Design review of a minibinder against a DUF2007 domain-containing protein

The target was a DUF2007 domain-containing protein from Bacteroidota.

Target sequence: MENDWKRIKIFTNAIEAEIVKQMLEENGIPAVVLNKQDSSYLFGKIELYVNENAIEIAERLIEEAEGDR

Starting binder sequence: SEEELVEKAIMAVEAMRKFFSPEDIQRAIDAIKEEEKKGPRAALRKAVEVLKIMKGRAPSMYRKYLKKLIKELEEVLQ

Predicted structure:
């Protein structure tokens, strides 16, 4: 179980990040949101991580969900 | 806290910027902030109104989140 966590997306809005994280988890992909906005000097510092073995699947799901109406 | 929920509602409106015109996003935020001058509960009432409208046009993954948020706001307003 040696899986590195890789950042696949950066957000400026924490709610947007949480929504994407929840969608990935509903699709069986563990995801972590790292909110670095504690620092007043870091704009858009909300990072989404997934395991390296899930990058391609996660990116595909995000693209599909952003096109969903 | 009610103040935290107002901030959360404004952030939720901003989260939908890709699916609404910049003018509509700004008008929604301005409407909530104008009501906030009367207190956080007035802002929350406006937020529920705005979020319900936006939910109807949002992508499905956003609609799930917005439904939960609207319910949370309505529970506080009871």
């Amino acid at each position: 179980m040696e899986n590195d966590w890789k950042r696949i997306k950066i957000f400026t809005n924490a709610i947007e990040a949480e929504i994407v994280k929840q969608m990935l988890e509903e699709n069986g992909i563990p995801a972590v949101v790292l909110n670095k906005q504690d620092s007043s000097y870091l704009f858009g510092k909300i990072e989404l991580y997934v395991n390296e073995n899930a990058i391609e699947i996660a990116e595909r799901l995000i693209e599909e969900a952003e096109g969903d109406r | 806290s009610e103040e935290e929920l107002v901030e959360k509602a404004i952030m939720a409106v901003e989260a939908m910027r890709k699916f609404f015109s910049p003018e509509d996003i700004q008008r929604a935020i301005d409407a909530i902030k104008e009501e906030e001058k009367k207190g956080p509960r007035a802002a929350l009432r406006k937020a529920v109104e705005v979020l319900k409208i936006m939910k109807g046009r949002a992508p499905s993954m956003y609609r799930k989140y917005l439904k939960k948020l609207i319910k949370e706001l309505e529970e506080v307003l009871q």

All structures were computer models, and every effect on binding was predicted from them rather than measured.

Mutant 1. Substituting F to L at position 19 and S to E at position 60 left predicted binding level with the running best, then the starting design. Binder F19 had only grazed target E66, and binder S60 target D68. Neither replacement held a contact, but there had apparently been little to lose.

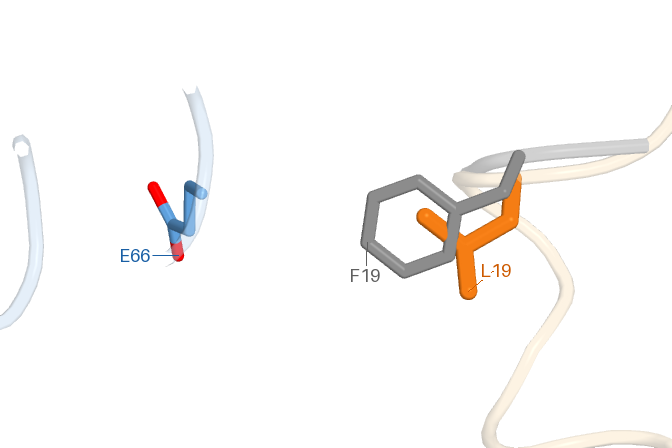
F to L at binder position 19, with the old side chain in gray, the new one in orange and target E66 in blue. Each close-up shows one of several predicted models, with close polar atoms joined by dashes; only those that persist from model to model count as bonds in the text.

Mutant 2. The binder bearing Y to L at position 65 was predicted to engage the target less tightly than the running best. Binder Y65, in helix 4, had rested against target I15 and I19. Leucine may have been too small to cover this hydrophobic patch, though the mutant could not be placed reliably enough to tell.

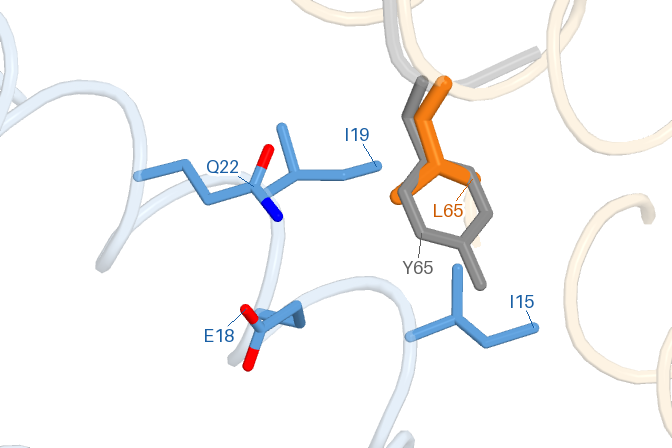
Y to L at binder position 65, with target I15, E18, I19 and Q22.

Mutant 3. With I to V at position 29, the binder was expected to bind as avidly as the running best. Neither side chain at this helix 2 position made lasting contact with the target.

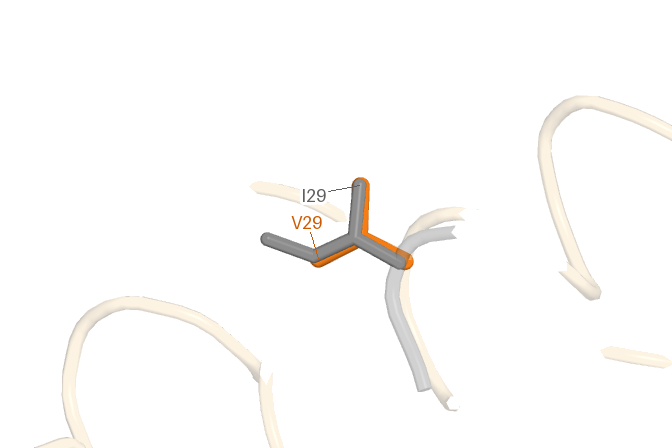
I to V at binder position 29, with no target residue near enough to draw.

Mutant 4. Substituting F to Y at position 19 was a predicted improvement on the running best. Where phenylalanine had only brushed target E66, this helix 1 tyrosine packed against it. Binder R57 and S60 gained backbone hydrogen bonds with target R69 and D68 respectively, and binder M61 reached target V20, while binder R17 lost its salt bridge to target E16. The added hydroxyl probably suited this polar edge of the site. The substitution was carried forward.

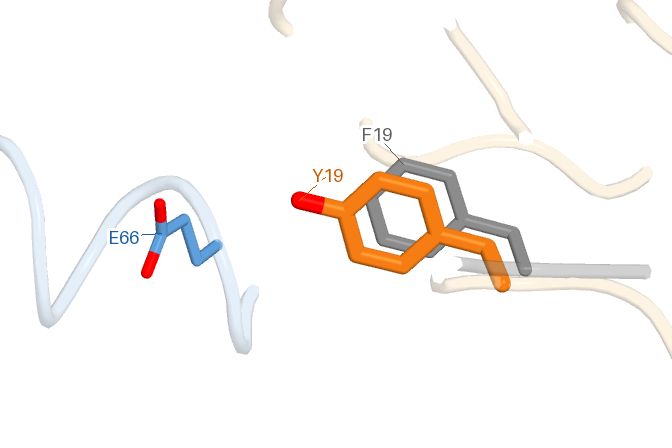
F to Y at binder position 19, with target E66.

Mutant 5. The binder bearing E to L at position 7 was modelled to engage the target as tightly as the running best. Neither residue at this helix 1 position held a target contact, and new packing between binder Y19 and target R69 brought no evident benefit.

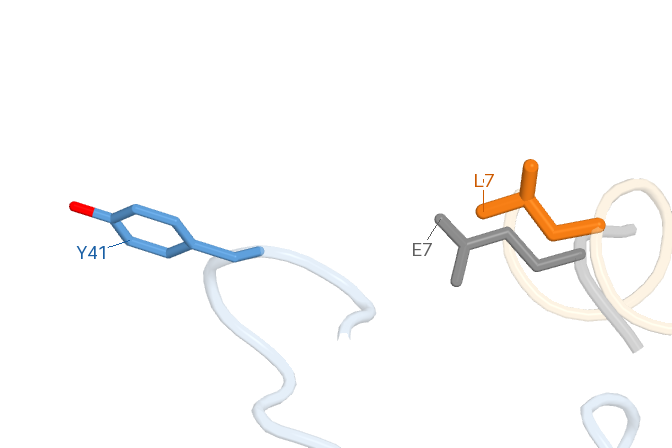
E to L at binder position 7, with target Y41.

Mutant 6. With M to A at position 11 and Y to F at position 65, the binder was expected to bind far less avidly than the running best. Binder A11, in helix 1, kept the backbone hydrogen bond to target N13 but lost methionine's packing against target I15. Binder F65 still covered target I15 and I19. The backbone bonds with target D68 and R69 disappeared, as did contact between binder M61 and target E66. This mutant alone could not separate the two substitutions' effects.

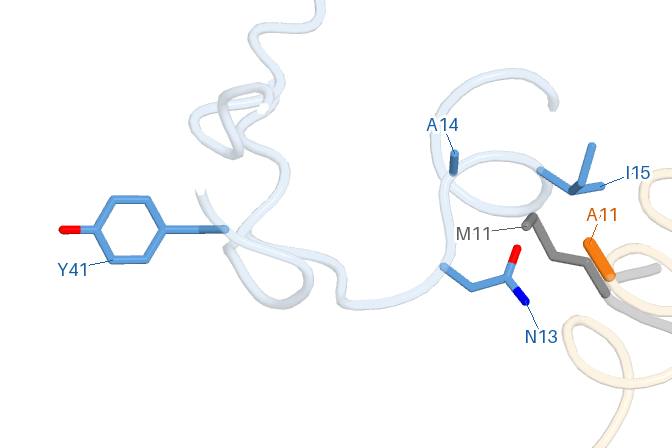
M to A at binder position 11, with target N13, A14, I15 and Y41.

Mutant 7. On its own, M to A at position 11 was a predicted regression from the running best. Alanine again kept the bond to target N13 and lost target I15, and binder R57 released target R69. Methionine's long, nonpolar side chain probably buried surface that a methyl group could not. The drop was smaller than in mutant 6, suggesting that binder F65 had added to the loss there.

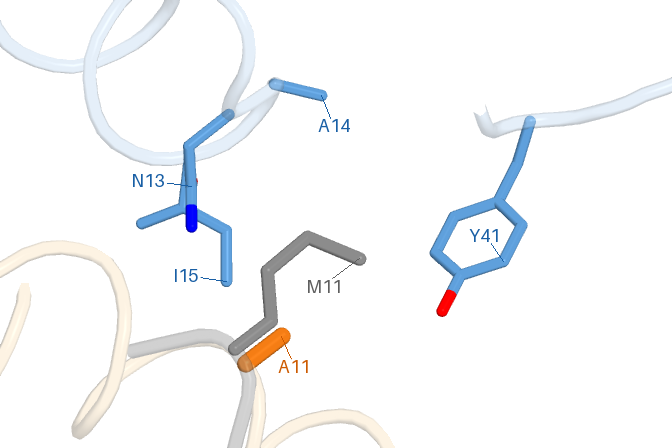
M to A at binder position 11, with target N13, A14, I15 and Y41.

Mutant 8. The binder bearing R to H at position 17 was predicted to hold the target as tightly as the running best. In helix 1, histidine hydrogen-bonded to target E16, whereas arginine had no stable partner in this background. Loss of the backbone bonds with target D68 and R69 may have offset that gain.

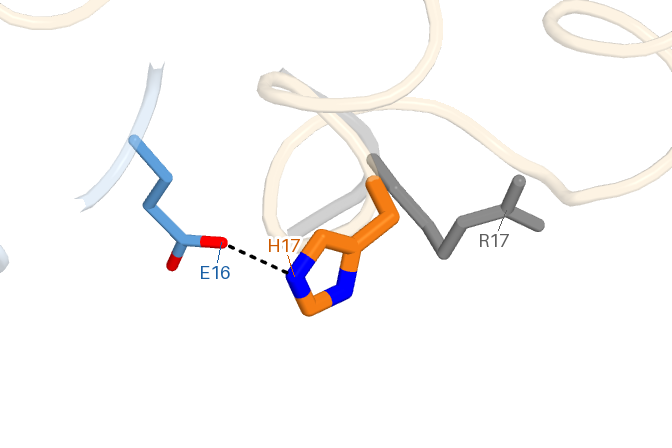
R to H at binder position 17, with target E16.

Mutant 9. With E to A at position 14, the binder was expected to bind less avidly than the running best. Both side chains merely skimmed target N13 from helix 1, so local contacts did not explain the result. Elsewhere, binder R17 regained its salt bridge to target E16, while the backbone bonds with target D68 and R69 were lost.

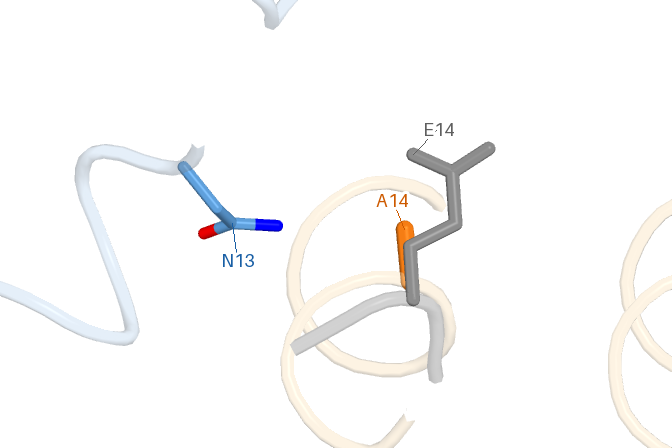
E to A at binder position 14, with target N13.

Mutant 10. Pairing M to A at position 11 with D to N at position 30 gave a computed regression from the running best. Binder position 30, in helix 2, stayed clear of the interface, and binder R57 lost its bond to target R69. This time binder A11 retained contact with both target N13 and I15, suggesting that simply reaching the isoleucine could not replace methionine's bulk.

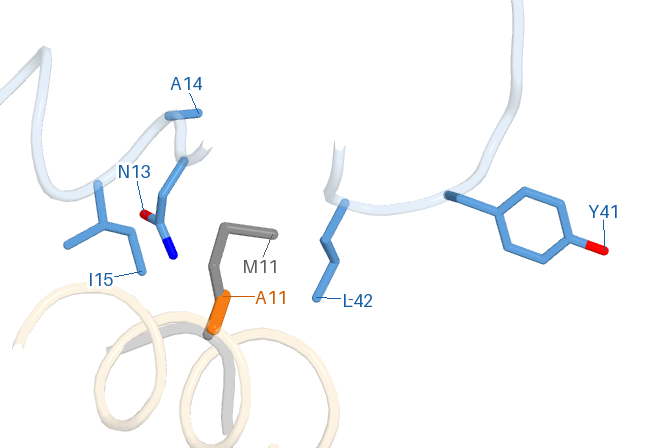
M to A at binder position 11, with target N13, A14, I15, Y41 and L42.

Mutant 11. The binder bearing R to E at position 57 was predicted to engage the target as tightly as the running best. This helix 3 residue went from a backbone hydrogen bond with target R69 to a glancing touch, while binder S60 gained a hydrogen bond to the backbone of target D68. Neither the arginine's charge nor its bond appeared essential.

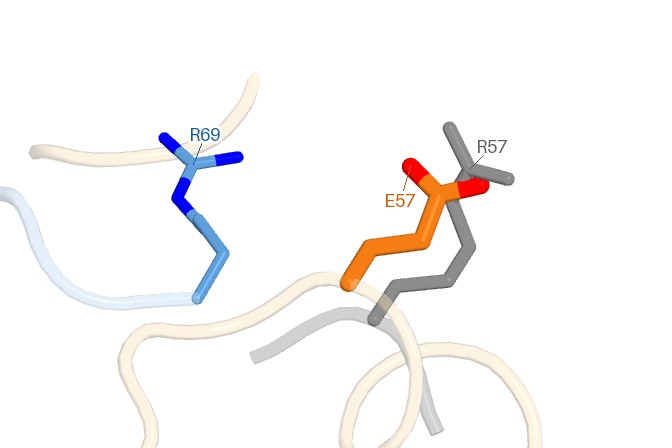
R to E at binder position 57, with target R69.

Mutant 12. With M to L at position 61, the binder was expected to bind far less avidly than the running best. Binder M61, in helix 4, had nestled among target I19, V20, M23, A65 and E66. Leucine lost target V20 and E66, and the backbone bonds with target D68 and R69 also went. The shorter, branched side chain probably could not follow flexible methionine into this pocket.

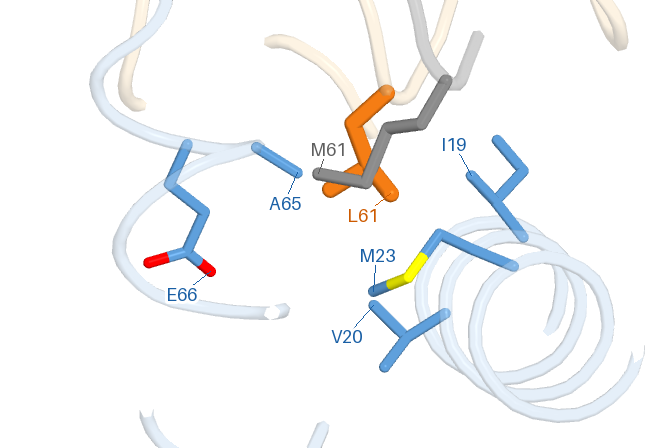
M to L at binder position 61, with target I19, V20, M23, A65 and E66.

Mutant 13. Combining E to M at position 14 with S to K at position 60 gave a predicted improvement on the running best. Binder M14, like the glutamate, hardly met target N13. In helix 4, binder K60 kept serine's backbone bond with target D68, replaced its other hydrogen bond to that residue with a salt bridge, and packed along target D68 and R69. Binder R17 recovered its salt bridge to target E16, and binder Y19 reached target R69. Lysine's length and positive charge plausibly suited the aspartate, but neither substitution was tested alone. Both were carried forward.

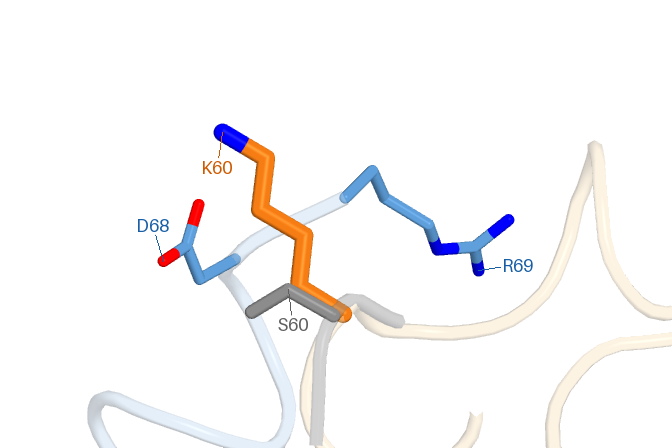
S to K at binder position 60, with target D68 and R69.

Mutant 14. The binder bearing R to H at position 17 and Y to F at position 65 was modelled to engage the target less tightly than the running best. Target E16 lost its salt bridges with binder R17 and K18, receiving a hydrogen bond from histidine instead. Binder F65 still lay against target I15 and I19. Weaker charge pairing, the missing hydroxyl or both could have been responsible.

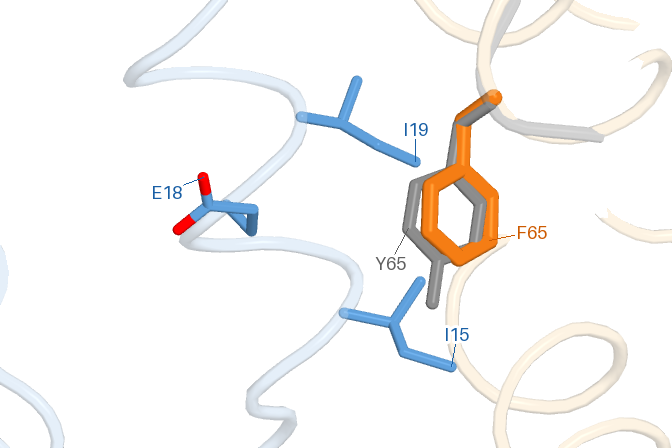
Y to F at binder position 65, with target I15, E18 and I19.

Mutant 15. With K to Q at position 68, the binder was expected to bind as avidly as the running best. This helix 4 position had no persistent target contact, with or without its charge.

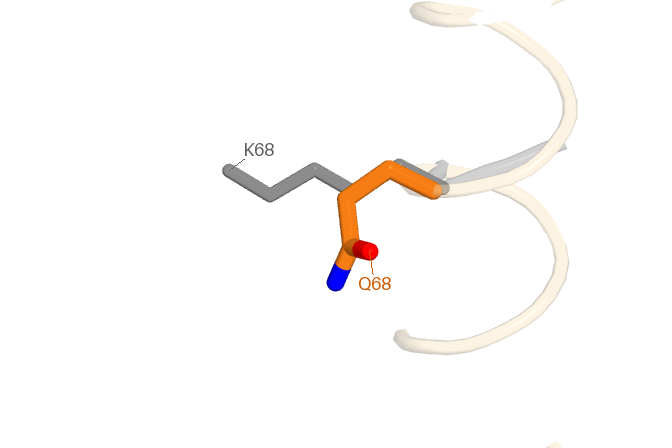
K to Q at binder position 68, with no target residue near enough to draw.

Mutant 16. On the updated running best, M to A at position 11 with Y to F at position 65 was a large predicted regression. Binder A11 kept its bond to target N13 but exchanged target I15 for Y41 and L42, while binder F65 preserved tyrosine's packing. Binder E7 and K8 met target Y41, the lysine also touching target I15. Binder Y19 and R57 lost target R69, and binder P59 lost target E66. The binder may have tilted toward target Y41, gaining contacts that did not repay those lost.

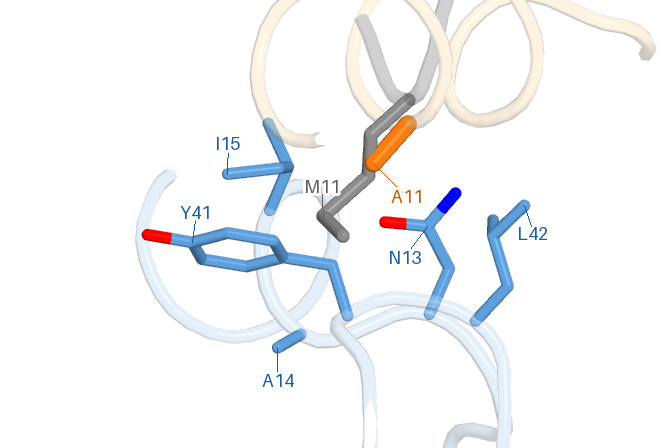
M to A at binder position 11, with target N13, A14, I15, Y41 and L42.

Mutant 17. The binder bearing Y to F at position 62 was predicted to engage the target as tightly as the running best. Either ring packed against target I19 from helix 4, so this hydroxyl seemed dispensable, although binder K18 lost its salt bridge to target E66.

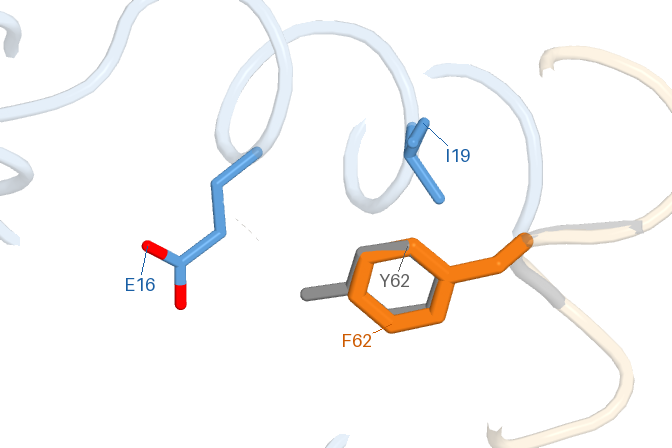
Y to F at binder position 62, with target E16 and I19.

Mutant 18. With Y to D at position 19, the binder was expected to bind far less avidly than the running best. Tyrosine had lain against target E66 and R69, whereas aspartate kept only the arginine, adding a salt bridge to it. Binder K18 lost its bridges to target E16 and E66, and binder P59 left target E66. A short, negative side chain probably both removed useful packing and repelled the nearby glutamate.

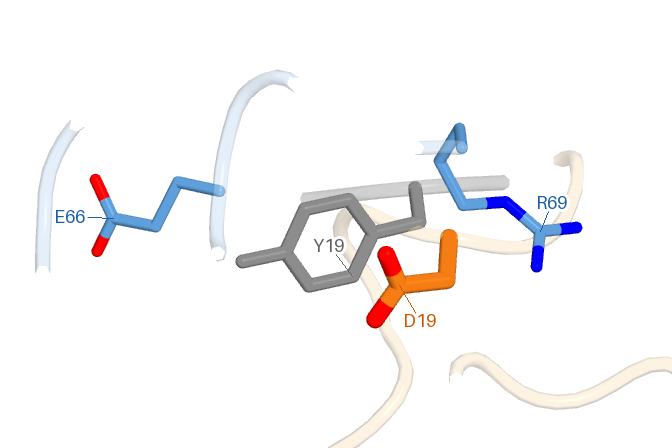
Y to D at binder position 19, with target E66 and R69.

The overall best was mutant 13, which carried F to Y at position 19, E to M at position 14 and S to K at position 60. It was predicted to bind far better than the starting design, with a confidently modelled interface.

Final binder sequence: SEEELVEKAIMAVMAMRKYFSPEDIQRAIDAIKEEEKKGPRAALRKAVEVLKIMKGRAPKMYRKYLKKLIKELEEVLQ

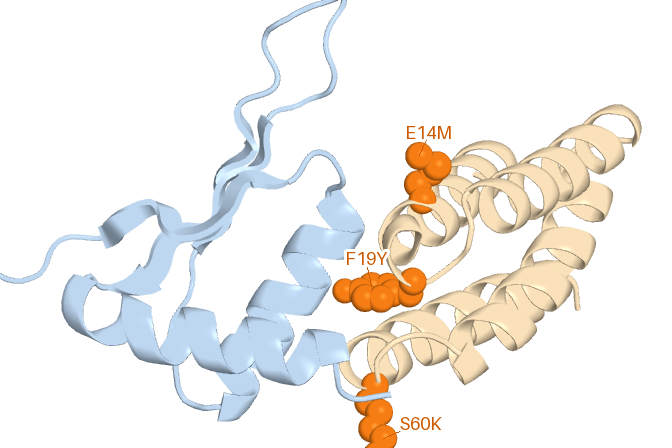
The final complex, with the target in pale blue, the binder in pale orange and side chains that differ from the start as orange spheres.

The predictions favored a hydrophobic center, with binder M11 against target I15, binder M61 in the pocket around target I19, V20 and M23, and aromatic rings at binder positions 62 and 65 over target I19. Phenylalanine sufficed at 62, while tyrosine looked safer at 65.

Around that center, they favored tyrosine at binder position 19 beside target E66 and R69, and positive side chains facing the target's acidic rim. In the best model, binder R17 and K18 paired with target E16, binder K18 also with target E66, and binder K64 with target E26. Binder K60 paired with target D68, though its benefit was seen only alongside binder M14. Binder positions 7, 29, 57 and 68 tolerated the substitutions tried. The predictions argued against alanine at binder positions 11 and 14, leucine at 61 and 65, and aspartate at 19.